The target was a winged helix-turn-helix domain-containing protein from the DPANN group of archaea. Its site was mostly helical and mixed basic side chains with hydrophobic patches.

Target sequence: MVDSTNKRTVDSSKKSTFDSTNKSTVVRKKEKLKKDIVKEIEHSQTPLSTSDLSTKLEKAWHTIDRACLMLQIDGEIDGFKVGKMNLWRMK

Starting minibinder, 93 residues: QSALEEYLKLLDSFGKKYPNLKELFKELKEVEKEDFKRLKSKKSDKTILIYFSYDTIDLIKDGTDISDEEYNKVKKEFMKEAEKFLKKRFKNQ

This is the structural model for those sequences.
């Protein structure tokens, strides 16, 4: 909720800030996660597993794996399996 | 009715019960419709919806001003209902 709607100023601050900020919370969080994942992979000498990334970024395994799959589909990283591990590296 | 549509109805029911989550779920539903289409090339419907359920819990914590007490209550209820839905919908898989 945007507290600026309670100010006694009339118009322009209310129009410009309230609606656009709230609409993108989910998108911003997901884009940030993807960027953080790419940073970890770029700075790694070896492929990183979903479990490695889950530990490093303190996010649930499924949250990380989903984001990695989306990055792979978008062509930003490569994924492959070794045994039961999903491994990720730069494309 | 598709499995995705049933999952999205579960989000609607929780948004009615917990109005402070309603706007988050409205935005999430639109993202999940698009992500579902894209993930089908890699995963089954069941697996995709499992991913969605965990992501929902993470976003409730990180994307709203929910108290720790309310979060713990909602998390427990949501995961119970999501597991029940998945078991019923995919009982032969």
């Amino acid at each position: 909720m945007v507290d600026s709607t309670n100010k006694r100023t009339v118009d322009s601050s209310k129009k410009s800030t309230f609606d656009s900020t709230n609409k993108s919370t989910v998108v911003r969080k997901k884009e940030k996660l993807k960027k953080d994942i790419v940073k970890e992979i770029e700075h790694s000498q070896t492929p990183l597993s979903t479990s490695d990334l889950s530990t490093k970024l303190e996010k649930a395994w499924h949250t990380i794996d989903r984001a990695c799959l989306m990055l792979q589909i978008d062509g930003e990283i490569d994924g492959f399996k070794v045994g039961k591990m999903n491994l990720w590296r730069m494309k | 009715q598709s499995a995705l549509e049933e999952y999205l109805k579960l989000l609607d029911s929780f948004g009615k019960k917990y109005p402070n989550l309603k706007e988050l779920f409205k935005e999430l539903k639109e993202v999940e419709k698009e992500d579902f289409k894209r993930l089908k090339s890699k995963k089954s419907d069941k697996t995709i919806l499992i991913y969605f359920s965990y992501d929902t819990i993470d976003l409730i914590k990180d994307g709203t001003d929910i108290s720790d007490e309310e979060y713990n209550k909602v998390k427990k209820e949501f995961m119970k209902e999501a597991e029940k839905f998945l078991k019923k919908r995919f009982k032969n898989q």

The binder met the site mainly through helices 2 and 3. All structures and binding effects described here were computed, not measured. Replacements were always in the binder, and each mutant was built on the running best and compared with it.

The first mutant was E27T+L39F+L59F. Binder E27 had hydrogen-bonded to the backbone of target T25 and V26, L39 had touched target L69 and M70, and L59 target K29. Computed binding went down. Both phenylalanines found contacts, but T27 lacked the backbone bonds, a loss that may have outweighed the added bulk.

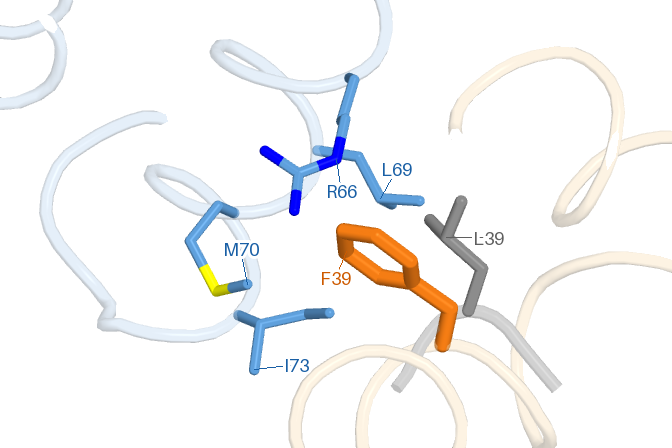
L39F beside target R66, L69, M70 and I73, with the old side chain gray, the new one orange and target residues blue. Each close-up shows one of several predicted models, with close polar atoms joined by dashes; some don't hold up in repeat predictions, and the text doesn't count them.

E27T+L28I changed two helix 2 residues that lay against target V26. The modelled interface deteriorated. T27 again lacked the backbone bonds and I28 had no steady contact, suggesting that shorter or β-branched side chains fit poorly here.

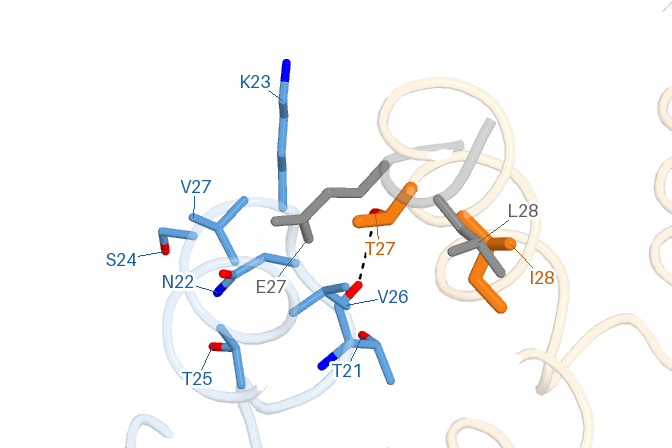
E27T and L28I near target residues T21 to V27.

In L28I+V31Y+E32I+K43E, binder L28 and V31 had touched target V26, E32 had grazed target R66, and K43 had met target L69. The set was predicted to be harmful. Y31 hydrogen-bonded to R66, but neither it nor I28 held V26, so uncovering that hydrophobic residue was a plausible cost.

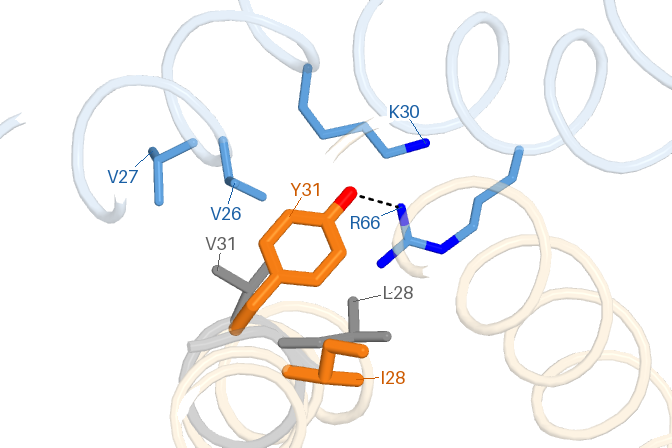
V31Y and L28I with target V26, K30 and R66.

K42Y+G63L replaced a lysine resting on target I73 and a glycine that only skimmed target T25 and K29. The modelled interface improved, and this became the running best. Y42 stayed on I73, while L63 settled against T25, V26 and K29. Both probably buried more nonpolar surface, though their shares could not be separated.

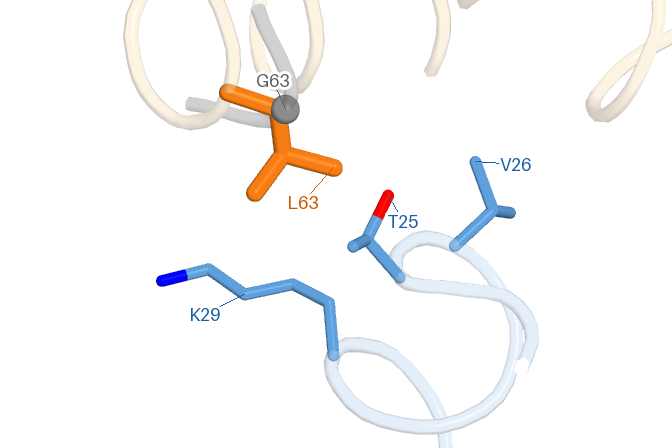
G63L with target T25, V26 and K29.

Next came K26S+R38I+D58E. Binder K26 had no steady contact. R38 had touched target M70 and paired with target D74, but sat near the like charge of target K34; D58 had hydrogen-bonded to target A60 and T63. The mutant was predicted to boost binding and was carried forward. I38 gave up the salt bridge and the likely repulsion, and covered M70 and target I73. The longer E58 kept the hydrogen bonds and also nestled against target K59, A60 and T63.

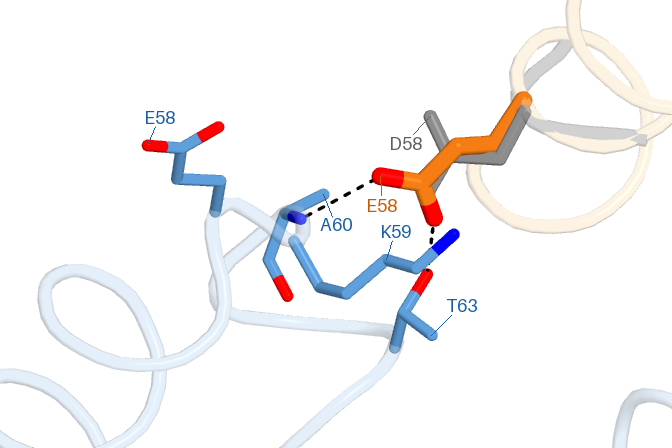
D58E with target K59, A60 and T63, the old binder laid onto the new pose.

E5D+Y42L+E58D+D65N altered binder Y42 on target I73, E58 at the target's K59–A60 loop, and two residues without steady contacts. Computed binding fell sharply. L42 still touched I73, but D58 kept only its bond to target T63, suggesting that glutamate's extra reach mattered.

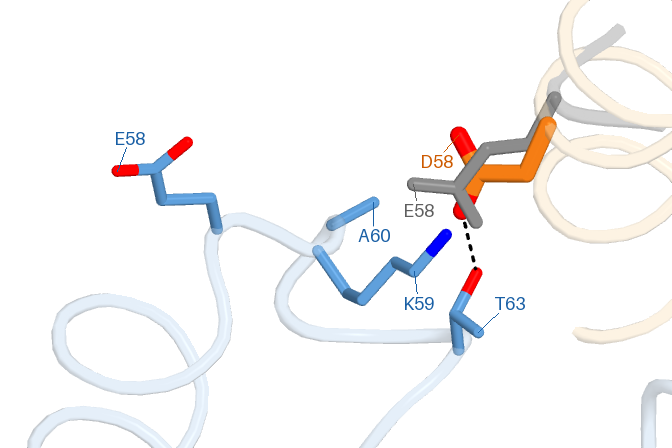
E58D with target K59, A60 and T63.

Of the residues replaced in Y54F+K61R+S67K, only Y54 had a steady partner, target H62. The mutant was predicted to be harmless but no better, and was not kept. F54 held the same contact, so the hydroxyl seemed dispensable. Binder R61 came near the like charge of target K59.

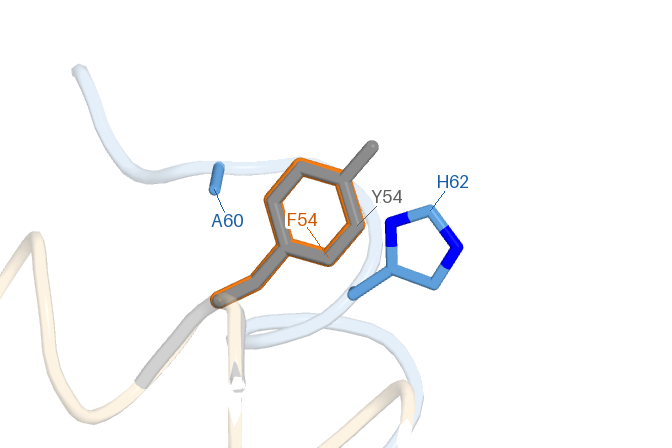
Y54F with target A60 and H62.

K9N+E32S+K80S+F85L involved no steady contacts, although binder E32 had brushed target R66. It was computed to be favorable and became the running best. None of the new residues engaged the target. Elsewhere, binder L28 regained target V26, and D35 switched its salt bridge from target R66 to K30, but the contacts did not clearly explain the gain.

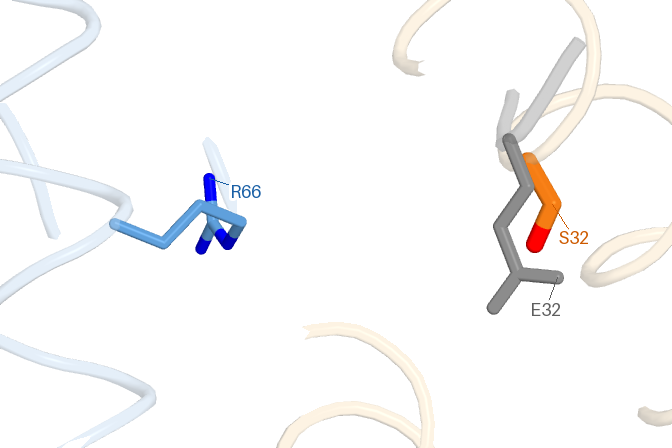
E32S near target R66.

In L24K+V31I+L39A+K43G, binder L24 had grazed target V26, V31 had touched target V26 and K30, L39 target R66, L69 and M70, and K43 target L69. The modelled interface deteriorated badly. K24 hydrogen-bonded to target T25, but I31 lost K30, and A39 and G43 had no steady contacts. Stripping side chains from the L69–M70 patch was a likely cause.

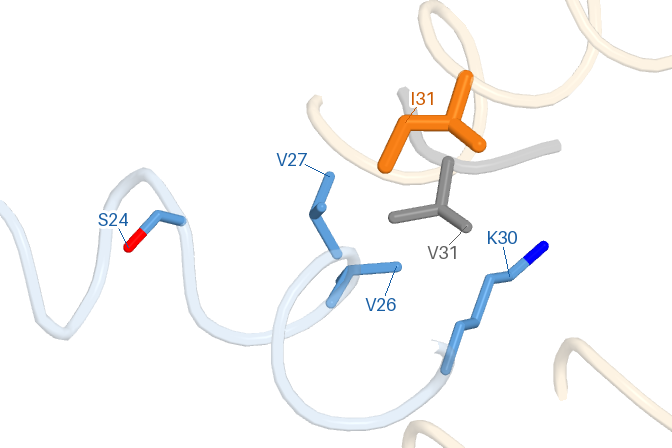
V31I with target V26, V27 and K30.

L24R+K43L+E58H revisited binder L24 near target V26 and K43 on target L69, along with E58, which had bonded to the backbone of target A60. It was predicted to diminish binding greatly. L43 kept its contact and R24 stayed marginal. H58 lay against the loop without the backbone bond, hinting that contact alone could not stand in for the carboxylate.

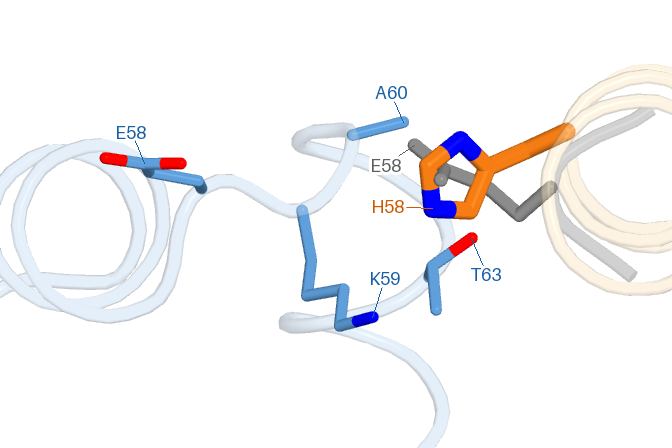
E58H with target K59, A60 and T63.

Y54A+E58R replaced the ring on target A60 and H62 and the acid beside target K59. This pair was computed to be unfavorable. A54 scarcely reached H62, and R58 put a positive charge near K59. Lost packing and repulsion could both have contributed.

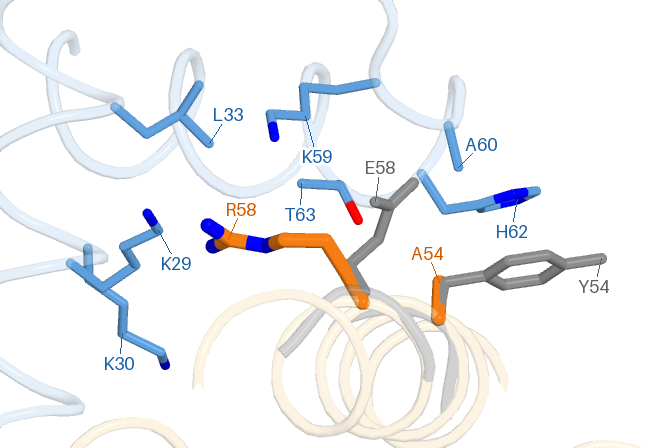
E58R and Y54A with target K59, A60, H62 and T63.

In V31A+Y51F+D55E, binder V31 had touched target V26 and K30, Y51 had hydrogen-bonded to target D65, and D55 had bridged target K30 and R66 while bonding to target T63. Computed binding went down. E55 kept the salt bridges but lost T63, F51 had no hydroxyl to offer D65, and A31 largely withdrew. Any of these losses might have been responsible.

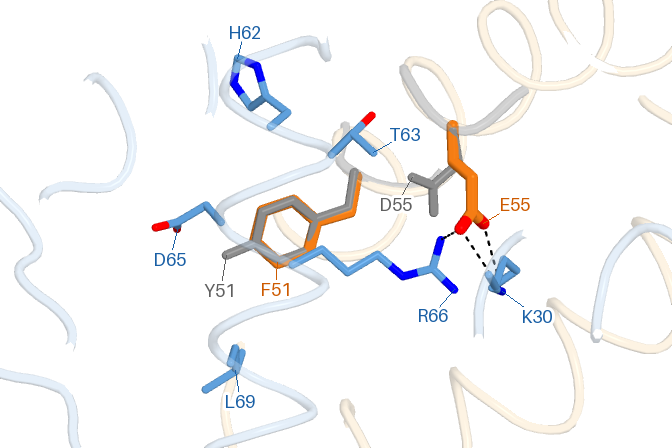
Y51F and D55E with target K30, H62, T63, D65 and R66.

I38V+Y54L changed the binder's contacts with target M70 and I73 and with target A60 and H62, respectively. The pair was predicted to be very harmful. V38 kept both partners, while L54 kept only H62. A smaller side chain at 38 and the missing ring at 54 may have loosened the fit, though the contacts hardly explained so large a drop.

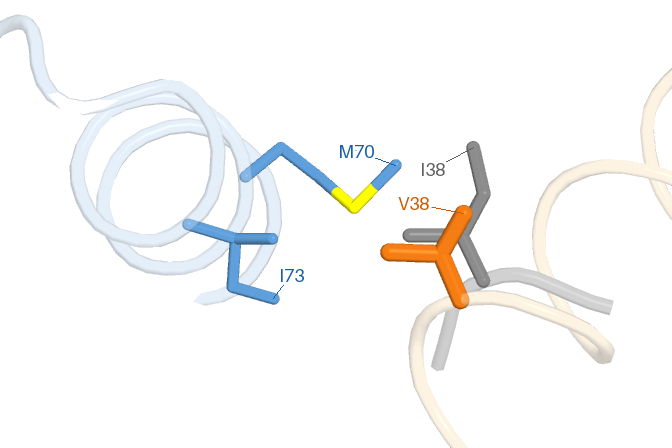
I38V with target M70 and I73.

D35P+Y42K+D62L removed two binder acids, D35 paired with target K30 and D62 with target K59, plus the tyrosine on target I73. Computed binding dropped steeply. K42 still touched I73 and L62 met target K29, but both salt bridges were gone. Proline may also have distorted helix 2.

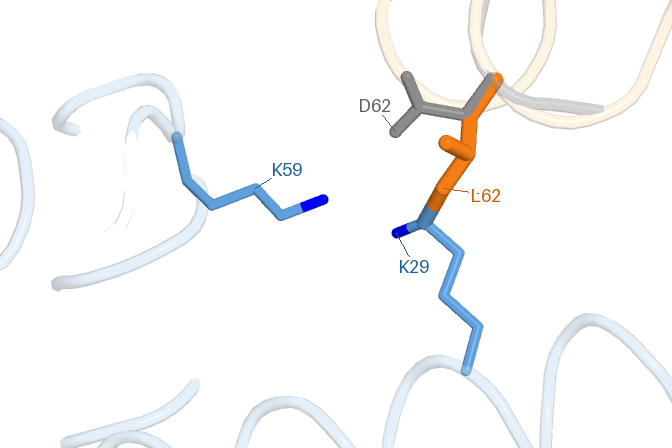
D62L with target K29 and K59, the old binder laid onto the new pose.

In I38R+L39I+Y51N+L59H, binder I38 and L39 had flanked target M70, Y51 had spanned target H62, D65 and R66, and L59 had rested on target K29. The modelled interface deteriorated severely. R38 regained target D74 but left I73 and approached K34 again. I39 lost R66, N51 kept only H62, and H59 made just glancing contacts. Packing had thinned along both helices, the probable cost.

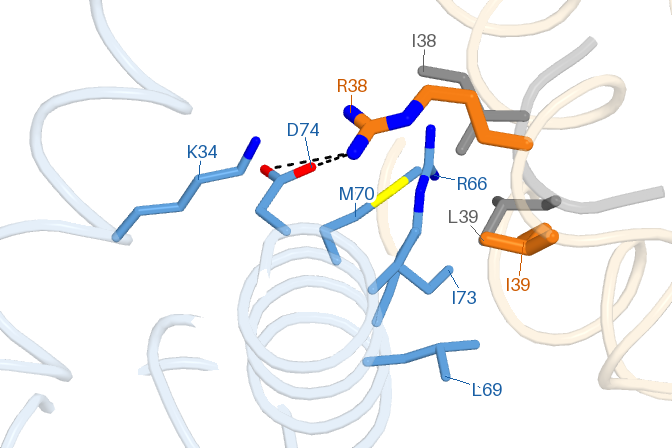
L39I and I38R with target K34, R66, L69, M70, I73 and D74.

L28M+D35E+L63F altered binder L28 on target V26, D35 at target K30 and M70, and L63 on target T25, V26 and K29. Predicted binding was essentially unchanged, so the running best stayed. M28 held V26, E35 bridged K30 and target R66, and F63 kept only T25. These positions appeared to tolerate similar chemistry, unless gains and losses cancelled.

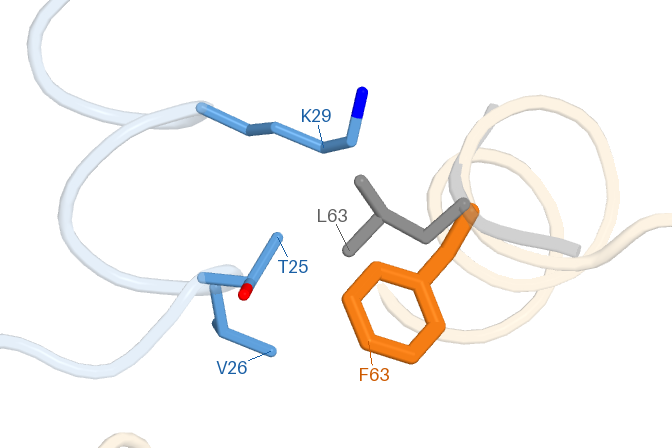
L63F with target T25, V26 and K29.

In E27V+L28H+L39M+L63F, binder E27 had bonded to the backbone of target V26, which L28 and L63 also touched, and L39 had lain on target R66, L69 and M70. The mutant was predicted to diminish binding. M39 kept those partners, but V27 lost the hydrogen bond, and H28 and F63 missed V26. As F63 had been tolerated before, positions 27 and 28 were likelier causes.

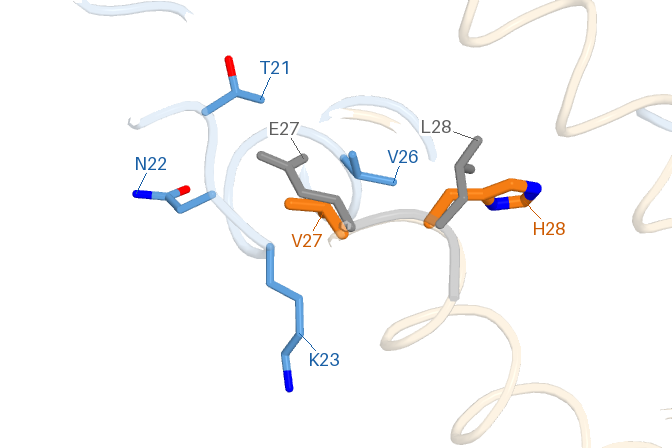
E27V and L28H with target N22, K23 and V26, the old binder laid onto the new pose.

D35G+K43E+L63M replaced the binder's salt bridge partner for target K30 and its contacts with target L69 and with T25, V26 and K29. It was computed to be strongly unfavorable. The complex could not be modelled with confidence, so no new contacts could be assigned. Glycine may have both removed a useful charge and weakened helix 2.

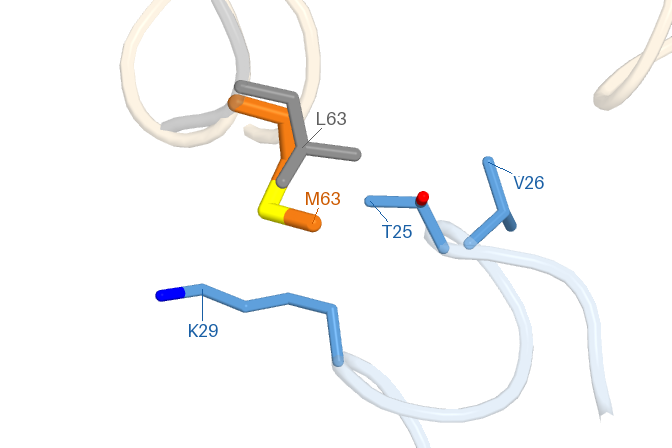
L63M with target T25, V26 and K29, the mutant laid onto the earlier design's pose.

The best design overall carried K42Y+G63L, K26S+R38I+D58E and K9N+E32S+K80S+F85L. It was predicted to bind far better than the start, with a confidently modelled interface.

Final sequence: QSALEEYLNLLDSFGKKYPNLKELFSELKEVSKEDFKILKSYKSDKTILIYFSYDTIELIKDLTDISDEEYNKVKKEFMSEAEKLLKKRFKNQ

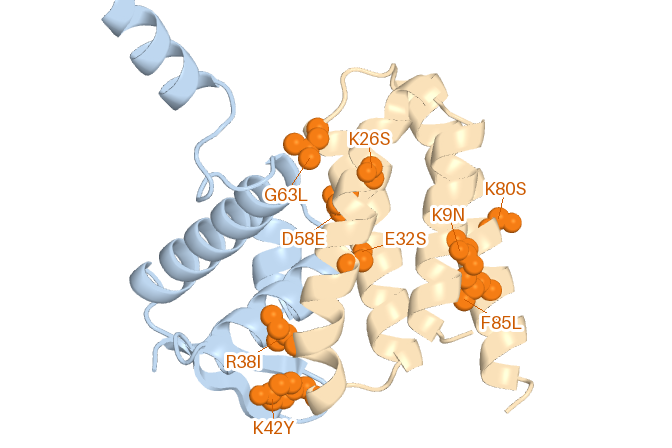
The whole final complex, with the target pale blue, the binder pale orange and side chains that differ from the start as orange spheres.

No replacement was tested alone, so the lessons rest on recurring patterns. The predictions favored hydrophobic cover on two target patches: binder L28, V31 and L63 around V26, and binder I38, L39 and Y42 over L69, M70 and I73, with K43 at the edge. They also favored an aromatic ring at binder 54 against target H62, tyrosine at 51 to bond with target D65, and leucine at 59 against target K29.

Around that packing, the predictions favored acids at binder 35, 55 and 62, facing target K30, R66 and K59, and glutamates at 27 and 58, long enough to reach the target's backbone at V26 and A60. They disfavored mutants that lost these acids, shrank the hydrophobic side chains, placed isoleucine or histidine at 28, put arginine at 38 or 58 near target lysines, or introduced proline or glycine at 35 in helix 2.